An exposed protein surface rich in arginine poses an awkward chemical problem. Its charged groups are already well served by water, so a binder has to replace that water with well-placed polar partners while also covering whatever nonpolar surface lies between them. The target here, an HTH deoR-type domain-containing protein, presented such a surface to a 93-residue helical minibinder.

The target sequence, which may be a single domain of the protein: MAVDFYKDRFTEENLKKSGLNERQIKAVIYVKEKRKITNRDYQKEFSVSRQTATRDLTELVEKKLFKLQGTGKRDISYLLRAEQMRHK

The starting binder: SLPELLVEAIEEAIRELKRRPSFSYADVIFGLVDAFEAYASGLDGEELDDIHDQIVFAVYQAEERGRDMADAFERAVREHKAKLLRVVEELLQ

Predicted starting complex, target first:
């Protein structure tokens, strides 16, 4: 069964292998439930500064765990990059 | 002017990124954020929150289009300064 590879790559165990800190792991779980997060949401949820939120979120995008969505104005948010591309 | 100073700070961040053995989108983004906050006085916290997300979005838009981030951003700054300034003006709204 390859279920964990397709559906559970966002488990705490797999996320720890990606070098994420505890906040980032919880942020992935948050987005699994809430579907999106913004810098402002991240600050409030984890009681961190704007710069810390930017660092954590950027690392999640860089590691291909989050993607950005929006028009580029004041509607930008971070979502799970859940679509898996199995290309070689 | 303020937009020109911001562009210069962005160019400086790109040069710093290119001197490294490897580059990170985070380093470019933080260079842009630091430059923007140094020159964009008068913004409130909600505006700064939005600007951080907008900068991250802009940097990764170039990656999504298949460009090397550092080269794509450097080209955008060098060849399209007017467009970059318009993006900054929009971010300040």
């Amino acid at each position: 069964m390859a279920v964990d590879f397709y559906k559970d790559r966002f488990t705490e165990e797999n996320l720890k292998k990606s070098g994420l800190n505890e906040r980032q792991i919880k942020a992935v779980i948050y987005v699994k439930e809430k579907r999106k997060i913004t810098n402002r949401d991240y600050q409030k949820e984890f009681s961190v500064s704007r710069q810390t939120a930017t660092r954590d979120l950027t690392e999640l995008v860089e590691k291909k765990l989050f993607k950005l969505q929006g028009t580029g104005k004041r509607d930008i948010s971070y979502l799970l990059r859940a679509e898996q591309m199995r290309h070689k | 002017s303020l937009p020109e100073l911001l562009v210069e700070a962005i160019e400086e961040a790109i040069r710093e990124l290119k001197r490294r053995p490897s580059f990170s989108y985070a380093d470019v983004i933080f260079g842009l954020v630091d430059a923007f906050e140094a020159y964009a006085s008068g913004l409130d916290g909600e505006e700064l929150d939005d600007i951080h997300d907008q900068i991250v979005f802009a940097v990764y838009q170039a990656e999504e289009r298949g460009r090397d981030m550092a080269d794509a951003f450097e080209r955008a700054v060098r060849e399209h300064k007017a467009k970059l300034l318009r993006v900054v003006e929009e971010l300040l709204q």

All structures and binding outcomes described here came from prediction, and none was measured. Each variant was made from the template, meaning the best design up to that point.

In the starting model, helix 3 of the binder supplied most of the interface. Its acidic residues E46, E47, D49 and D50 formed salt bridges among target R40, R50 and R74, while its V56, F57 and Y60 gathered around target L68. From helix 2, F30 rested against target T54 and R55.

The first variant was A26S/L92P. Binder A26, in helix 2, only grazed target T58 and E62, and L92, at the end of helix 4, had no consistent contact with the target. The binder bearing this pair was predicted to engage the target about as tightly as the template, which was kept. S26 brushed the same residues, and P92 stayed out of the interface. Proline usually disturbs a helix, but this close to the chain's end there was probably little to disturb.

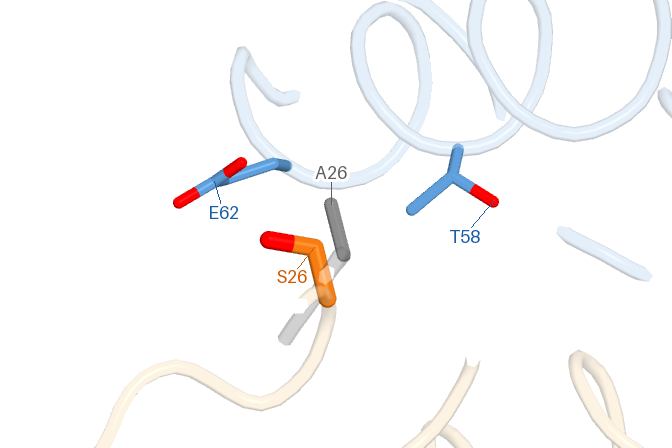
Binder substitution A26S beside target T58 and E62, with the old side chain in gray, the new one in orange and target residues in blue. The close-ups each come from a single predicted structure, whose polar contacts are dashed; the text counts only contacts that most of the models share.

In S24T/I29V, the original loop residue S24 lay at the fringe of target E62, and I29 in helix 2 lightly touched target T54 and T58. The computed effect was favorable for binding, and this variant became the template. T24 remained marginal, whereas V29 settled against target T58. Elsewhere, binder D50 lost its hold on target R74, and binder Q54 lost a hydrogen bond to the backbone of target K73. The shorter valine may have let helix 2 seat more closely, though neither substitution was tested alone.

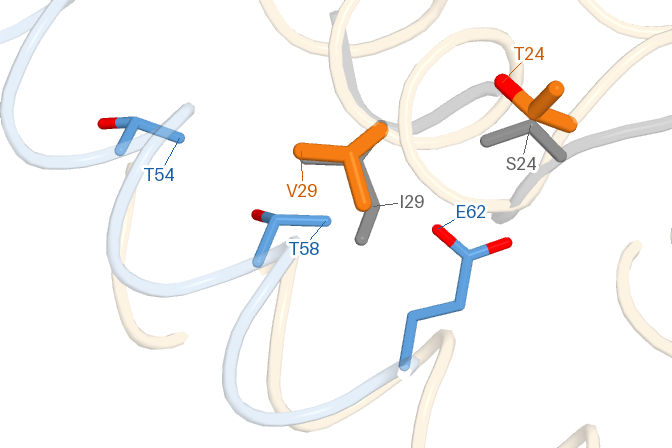
Binder substitutions I29V and S24T with target T54, T58 and E62.

T24H changed the same loop position, where threonine just reached target E62. This variant was predicted to be strongly affinity-lowering. Histidine found no lasting partner, and packing was lost between binder V29, F30 and V56 and target T58, R55 and L68, respectively, although binder E37 gained a salt bridge to target R50. The bulky ring may have altered the loop and shifted how both helices met the target.

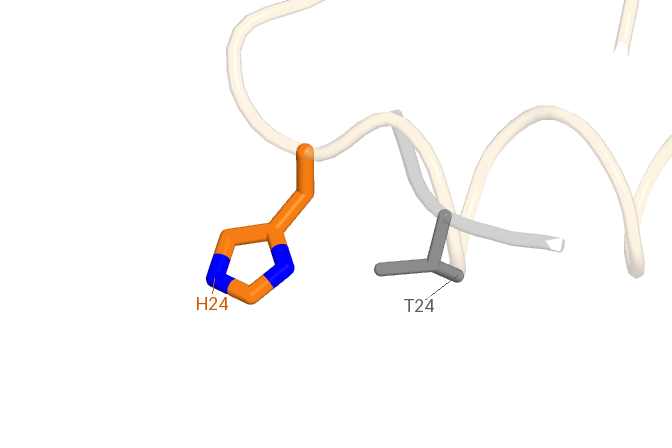
Binder substitution T24H, with the old binder laid onto the new pose.

E90R reversed a charge in helix 4, where the glutamate had made glancing contact with target K73. In the model, this binder engaged the target far less tightly than the template did. R90 made no steady contact, and binder E46 no longer lay against target R40. Adding positive charge near a basic surface could have weakened the overall attraction, but the contacts alone did not explain so large a drop.

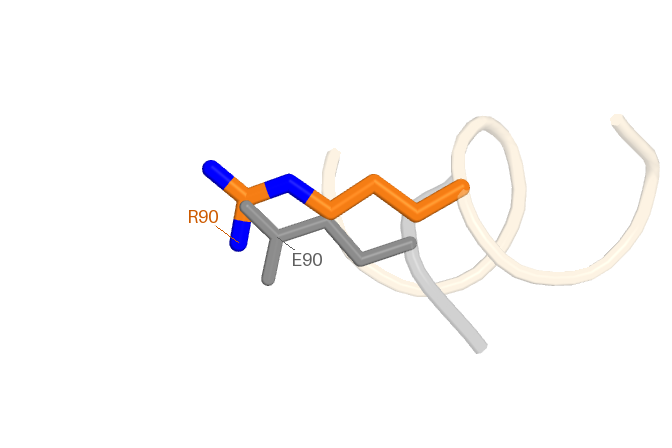
Binder substitution E90R, with the old binder superimposed on the new pose.

Next came E47R/D53S/K83E. Neither E47 in helix 3 nor K83 in helix 4 held a steady target contact in this template. D53, in helix 3, lay against target N39, I76 and Y78, hydrogen bonding to Y78 and to the backbone of N39. The predicted effect on binding was favorable, and all three substitutions were carried forward.

S53 kept only the contact with target I76, and R47 rested against target R74 despite their like charges. New packing appeared farther away, with binder A26 and Y60 meeting target E62 and binder E37 meeting target Q51. Burying an aspartate carries a desolvation cost that its hydrogen bonds may not repay, so a small neutral serine might have fitted more easily. The gain could not, however, be assigned to any one substitution.

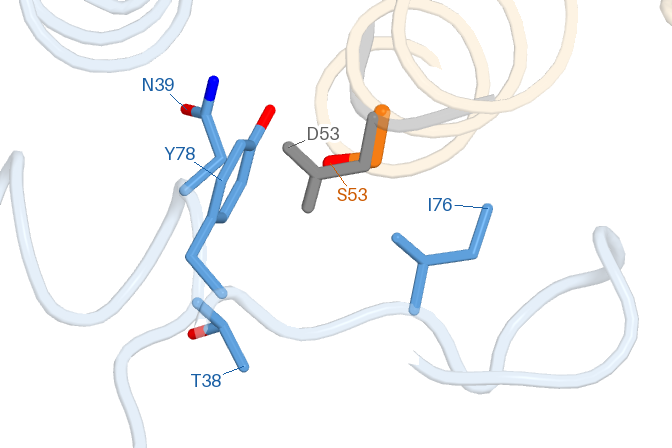
Binder substitution D53S among target T38, N39, I76 and Y78.

D49E/S53G/Y60T ran along helix 3. Binder D49 had formed salt bridges with target R40 and R50 and a hydrogen bond with target Q43. Binder S53 had touched target I76, and Y60 had covered target T58, V61 and E62, hydrogen bonding to the last. The variant was computed to be sharply affinity-lowering. No reliable bound arrangement emerged, so there were no new contacts to interpret. Plausibly, glutamate overshot the aspartate's position, glycine loosened the helix, or threonine left too much surface uncovered.

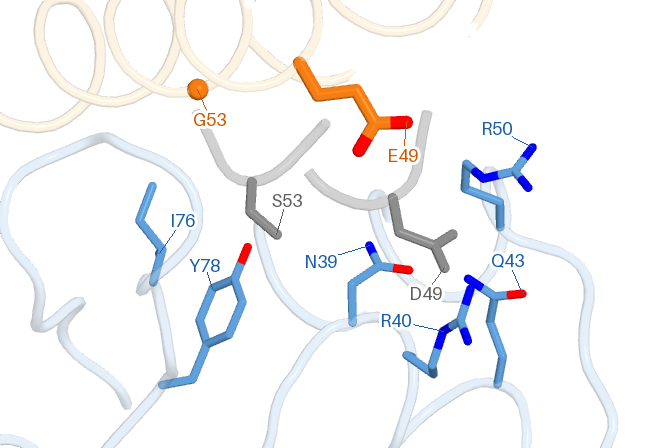
Binder substitutions D49E and S53G, laid onto the template's pose, with target N39, R40, Q43, R50, I76 and Y78.

E37V/R47K replaced a helix 2 glutamate that paired with target R50 and touched target Q51, along with the arginine beside target R74. The resulting binder was expected to hold the target much less tightly than the template, and it could not be placed with confidence. Lysine preserved the charge at position 47, which made the missing carboxylate at 37 the more obvious suspect, although the two changes were not separated.

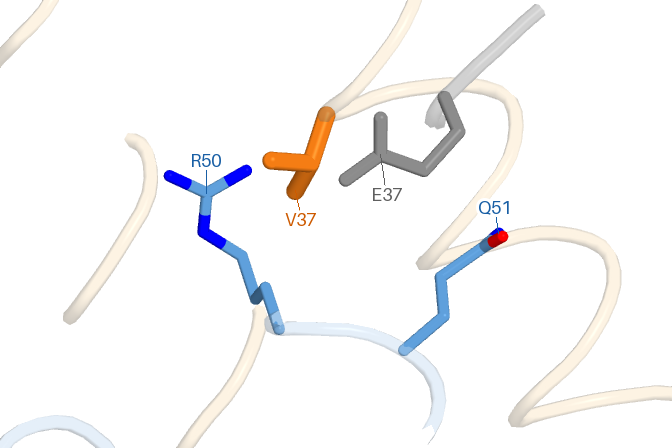
Binder substitution E37V, laid onto the template's pose, near target R50 and Q51.

V29A/D49E/Y60R altered the valine on target T58, the aspartate among target R40, Q43 and R50, and the tyrosine over target T58, V61 and E62. The modelled effect was highly unfavorable for binding, and the binder's position was left uncertain. Alanine and arginine may have been poor replacements for branched and aromatic packing surfaces. D49E had now appeared in two poor variants, but each also removed Y60, so its own cost remained unknown.

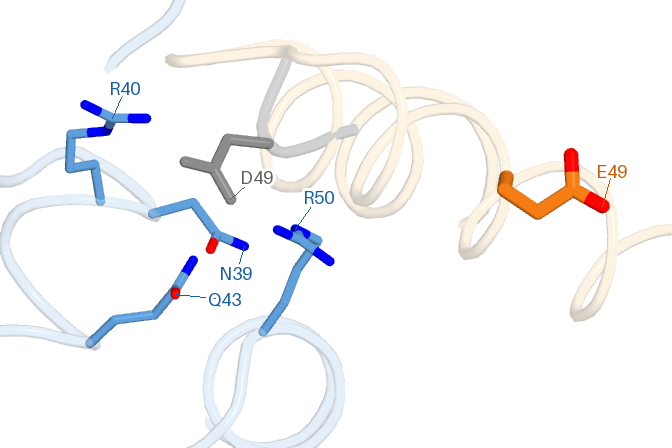
Binder substitution D49E, laid onto the template's pose, with target N39, R40, Q43 and R50.

In T24N/S53I, the outgoing threonine had skimmed target E62 and the serine had sat against target I76. Prediction classed this variant as strongly affinity-lowering, with no convincing docked structure. Isoleucine might seem a natural partner for target I76, but its branched bulk may not have fitted there. Equally, the loop may have depended on threonine, as the earlier histidine result suggested.

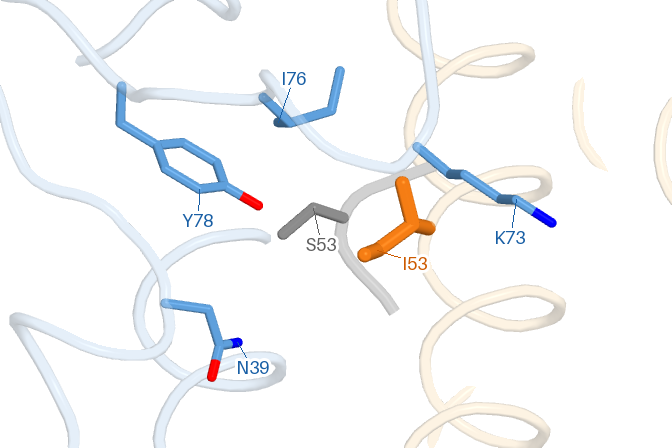
Binder substitution S53I with target N39, K73, I76 and Y78.

D34E/L48D lengthened a helix 2 aspartate that formed a salt bridge with target R55 and replaced a helix 3 leucine that leaned on target R50. This binder was predicted to engage the target far more weakly than the template, and no dependable complex was obtained. Arginine offers a hydrocarbon stem as well as a charge, so an acid need not suit it better than a leucine does. The longer side chain at 34 could also have strained the salt bridge.

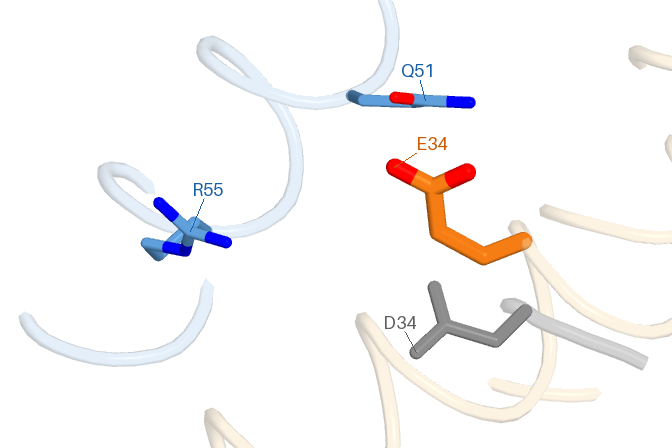
Binder substitution D34E beside target Q51 and R55.

D50E/Y60P involved two helix 3 residues, with D50 resting on target R74 and Y60 on target T58, V61 and E62. Its computed effect on binding was very unfavorable, and the model settled on no trustworthy placement. Proline lacks the backbone amide hydrogen that a helix uses, so it probably distorted helix 3 while also removing the aromatic ring. Any contribution from D50E was hidden in the combined result.

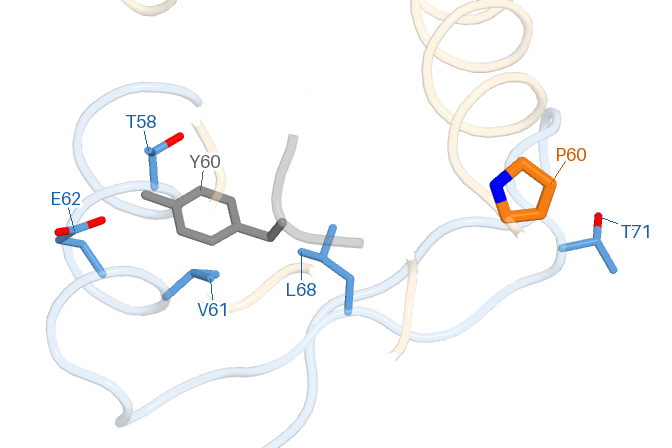
Binder substitution Y60P, laid onto the template's pose, with target T58, V61, E62, L68 and T71.

For F30L/E46T, the template had F30 spanning target R55 and T58, and E46 lying along target R40 in a salt bridge. The variant was predicted to lower affinity greatly. L30 reached only target R55, and T46 offered target R40 a hydrogen bond in place of the charge pair. Binder A26 and E37 also lost their packing against target E62 and Q51, respectively. Each smaller side chain preserved only part of an interaction, and the losses probably added up.

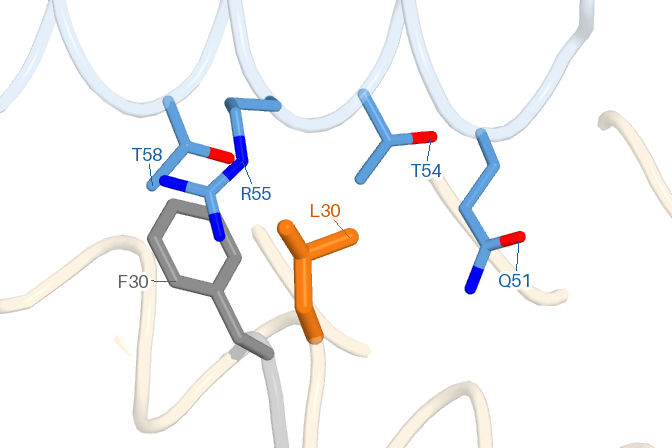
Binder substitution F30L with target Q51, T54, R55 and T58.

R47E/H52Y restored glutamate where arginine had adjoined target R74. It also replaced H52 in helix 3, which nestled against target R50, Q51 and T54 and hydrogen bonded to T54. The binder bearing both was modelled as engaging far less tightly than the template, with no well-defined bound position. Earlier templates had accommodated E47, so crowding by the larger tyrosine ring seemed the likelier cause.

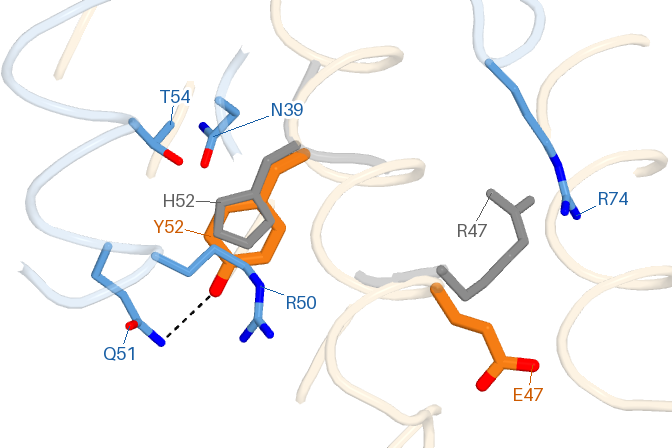
Binder substitutions H52Y and R47E with target N39, R50, Q51, T54 and R74.

H52Q changed only that histidine, with its packing on target R50, Q51 and T54 and its hydrogen bond to T54. The predicted effect was strongly favorable for binding, and the variant became the template. Q52 kept the contact with target R50 and the hydrogen bond to target T54, and added a hydrogen bond to target Q51. Binder Y25 came to rest on target T58 and V61, and binder A26 gained a backbone hydrogen bond with target E62.

In exchange, binder V56 left target L68, and binder Y60 gave up target T58 and its hydrogen bond to target E62. A slim, flexible amide that can both donate and accept hydrogen bonds probably suited this polar niche better than the rigid ring of histidine or tyrosine. Because the substitution came alone, the gain could be credited to it.

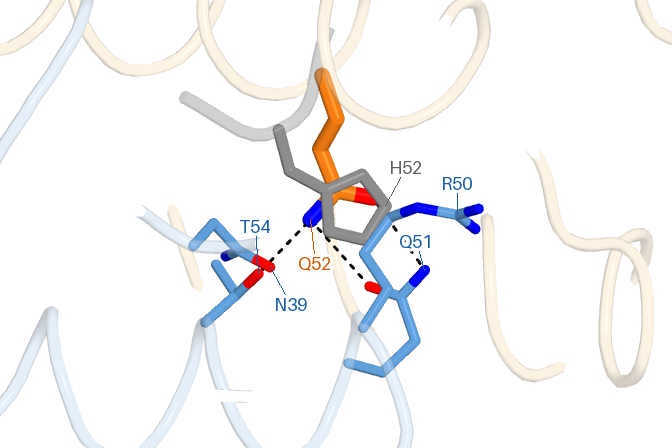
Binder substitution H52Q with target N39, R50, Q51 and T54.

A26H/G45D replaced the alanine that touched target E62 and shared a backbone hydrogen bond with it, together with a loop glycine at the edge of target R40 and R50. The variant was computed to be roughly affinity-preserving, and the template stayed unchanged. H26 touched target E62 without the hydrogen bond, and D45 remained peripheral. Binder D44 lost a salt bridge to target R50, while binder E63 was no longer close to the like charge of target E62. These changes may have offset one another.

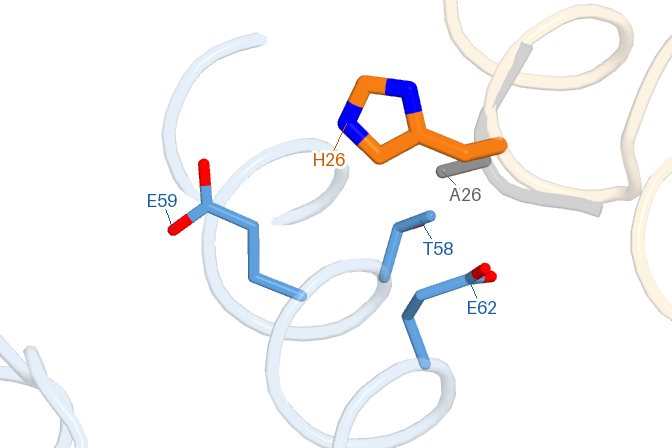
Binder substitution A26H near target T58, E59 and E62.

D34M put methionine in place of the aspartate paired with target R55. This binder was predicted to engage the target much less tightly than the template. M34 made no lasting contact, and binder Y60 lost a hydrogen bond to the backbone of target L68. Loss of the salt bridge was the simplest explanation. The earlier variant containing D34E had also fared badly, so length might matter as well as charge, although L48D clouded that comparison.

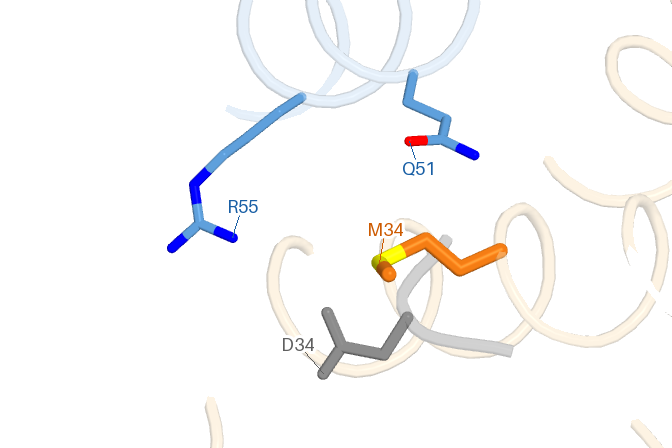
Binder substitution D34M beside target Q51 and R55.

The best design overall was the one produced by H52Q. It carried S24T/I29V/E47R/H52Q/D53S/K83E relative to the start, was predicted to bind far better, and had a confidently modelled interface.

Its sequence: SLPELLVEAIEEAIRELKRRPSFTYADVVFGLVDAFEAYASGLDGERLDDIQSQIVFAVYQAEERGRDMADAFERAVREHKAELLRVVEELLQ

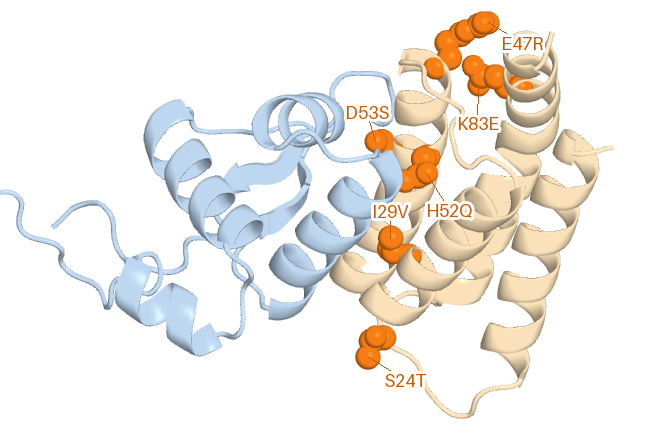
The whole final complex, with the target in pale blue, the binder in pale orange and the side chains that differ from the start as orange spheres.

Taken together, the predictions favored a binder that met the target's arginines with precisely placed acids. Binder D44 and D49 paired with target R40 and R50, and binder D34 and E37 paired with target R55, with the most direct evidence supporting D34. Within this charged region, the clearest preference was for glutamine at binder position 52, hydrogen bonding to target Q51 and T54.

The rest of the modelled interface relied largely on aromatic and compact side chains. Binder Y25, V29 and F30 surrounded target T58, binder L48 lay along target R50, and binder F57 and Y60 covered the patch formed by target V61, L68 and I76. Threonine at binder position 24 and serine at 53 belonged to the favored combination, although each arrived alongside other changes, while position 26 tolerated some variety.

The predictions argued against removing the acid at binder position 34, placing histidine at 24 or reversing the charge at 90. With less certainty, because the substitutions came in groups, they also disfavored lengthening the aspartates that faced arginines, dropping the acids at 37 or 46, charging position 48, putting bulky side chains at 52 or 53, giving up the aromatic rings at 30 and 60, and introducing glycine or proline into helix 3.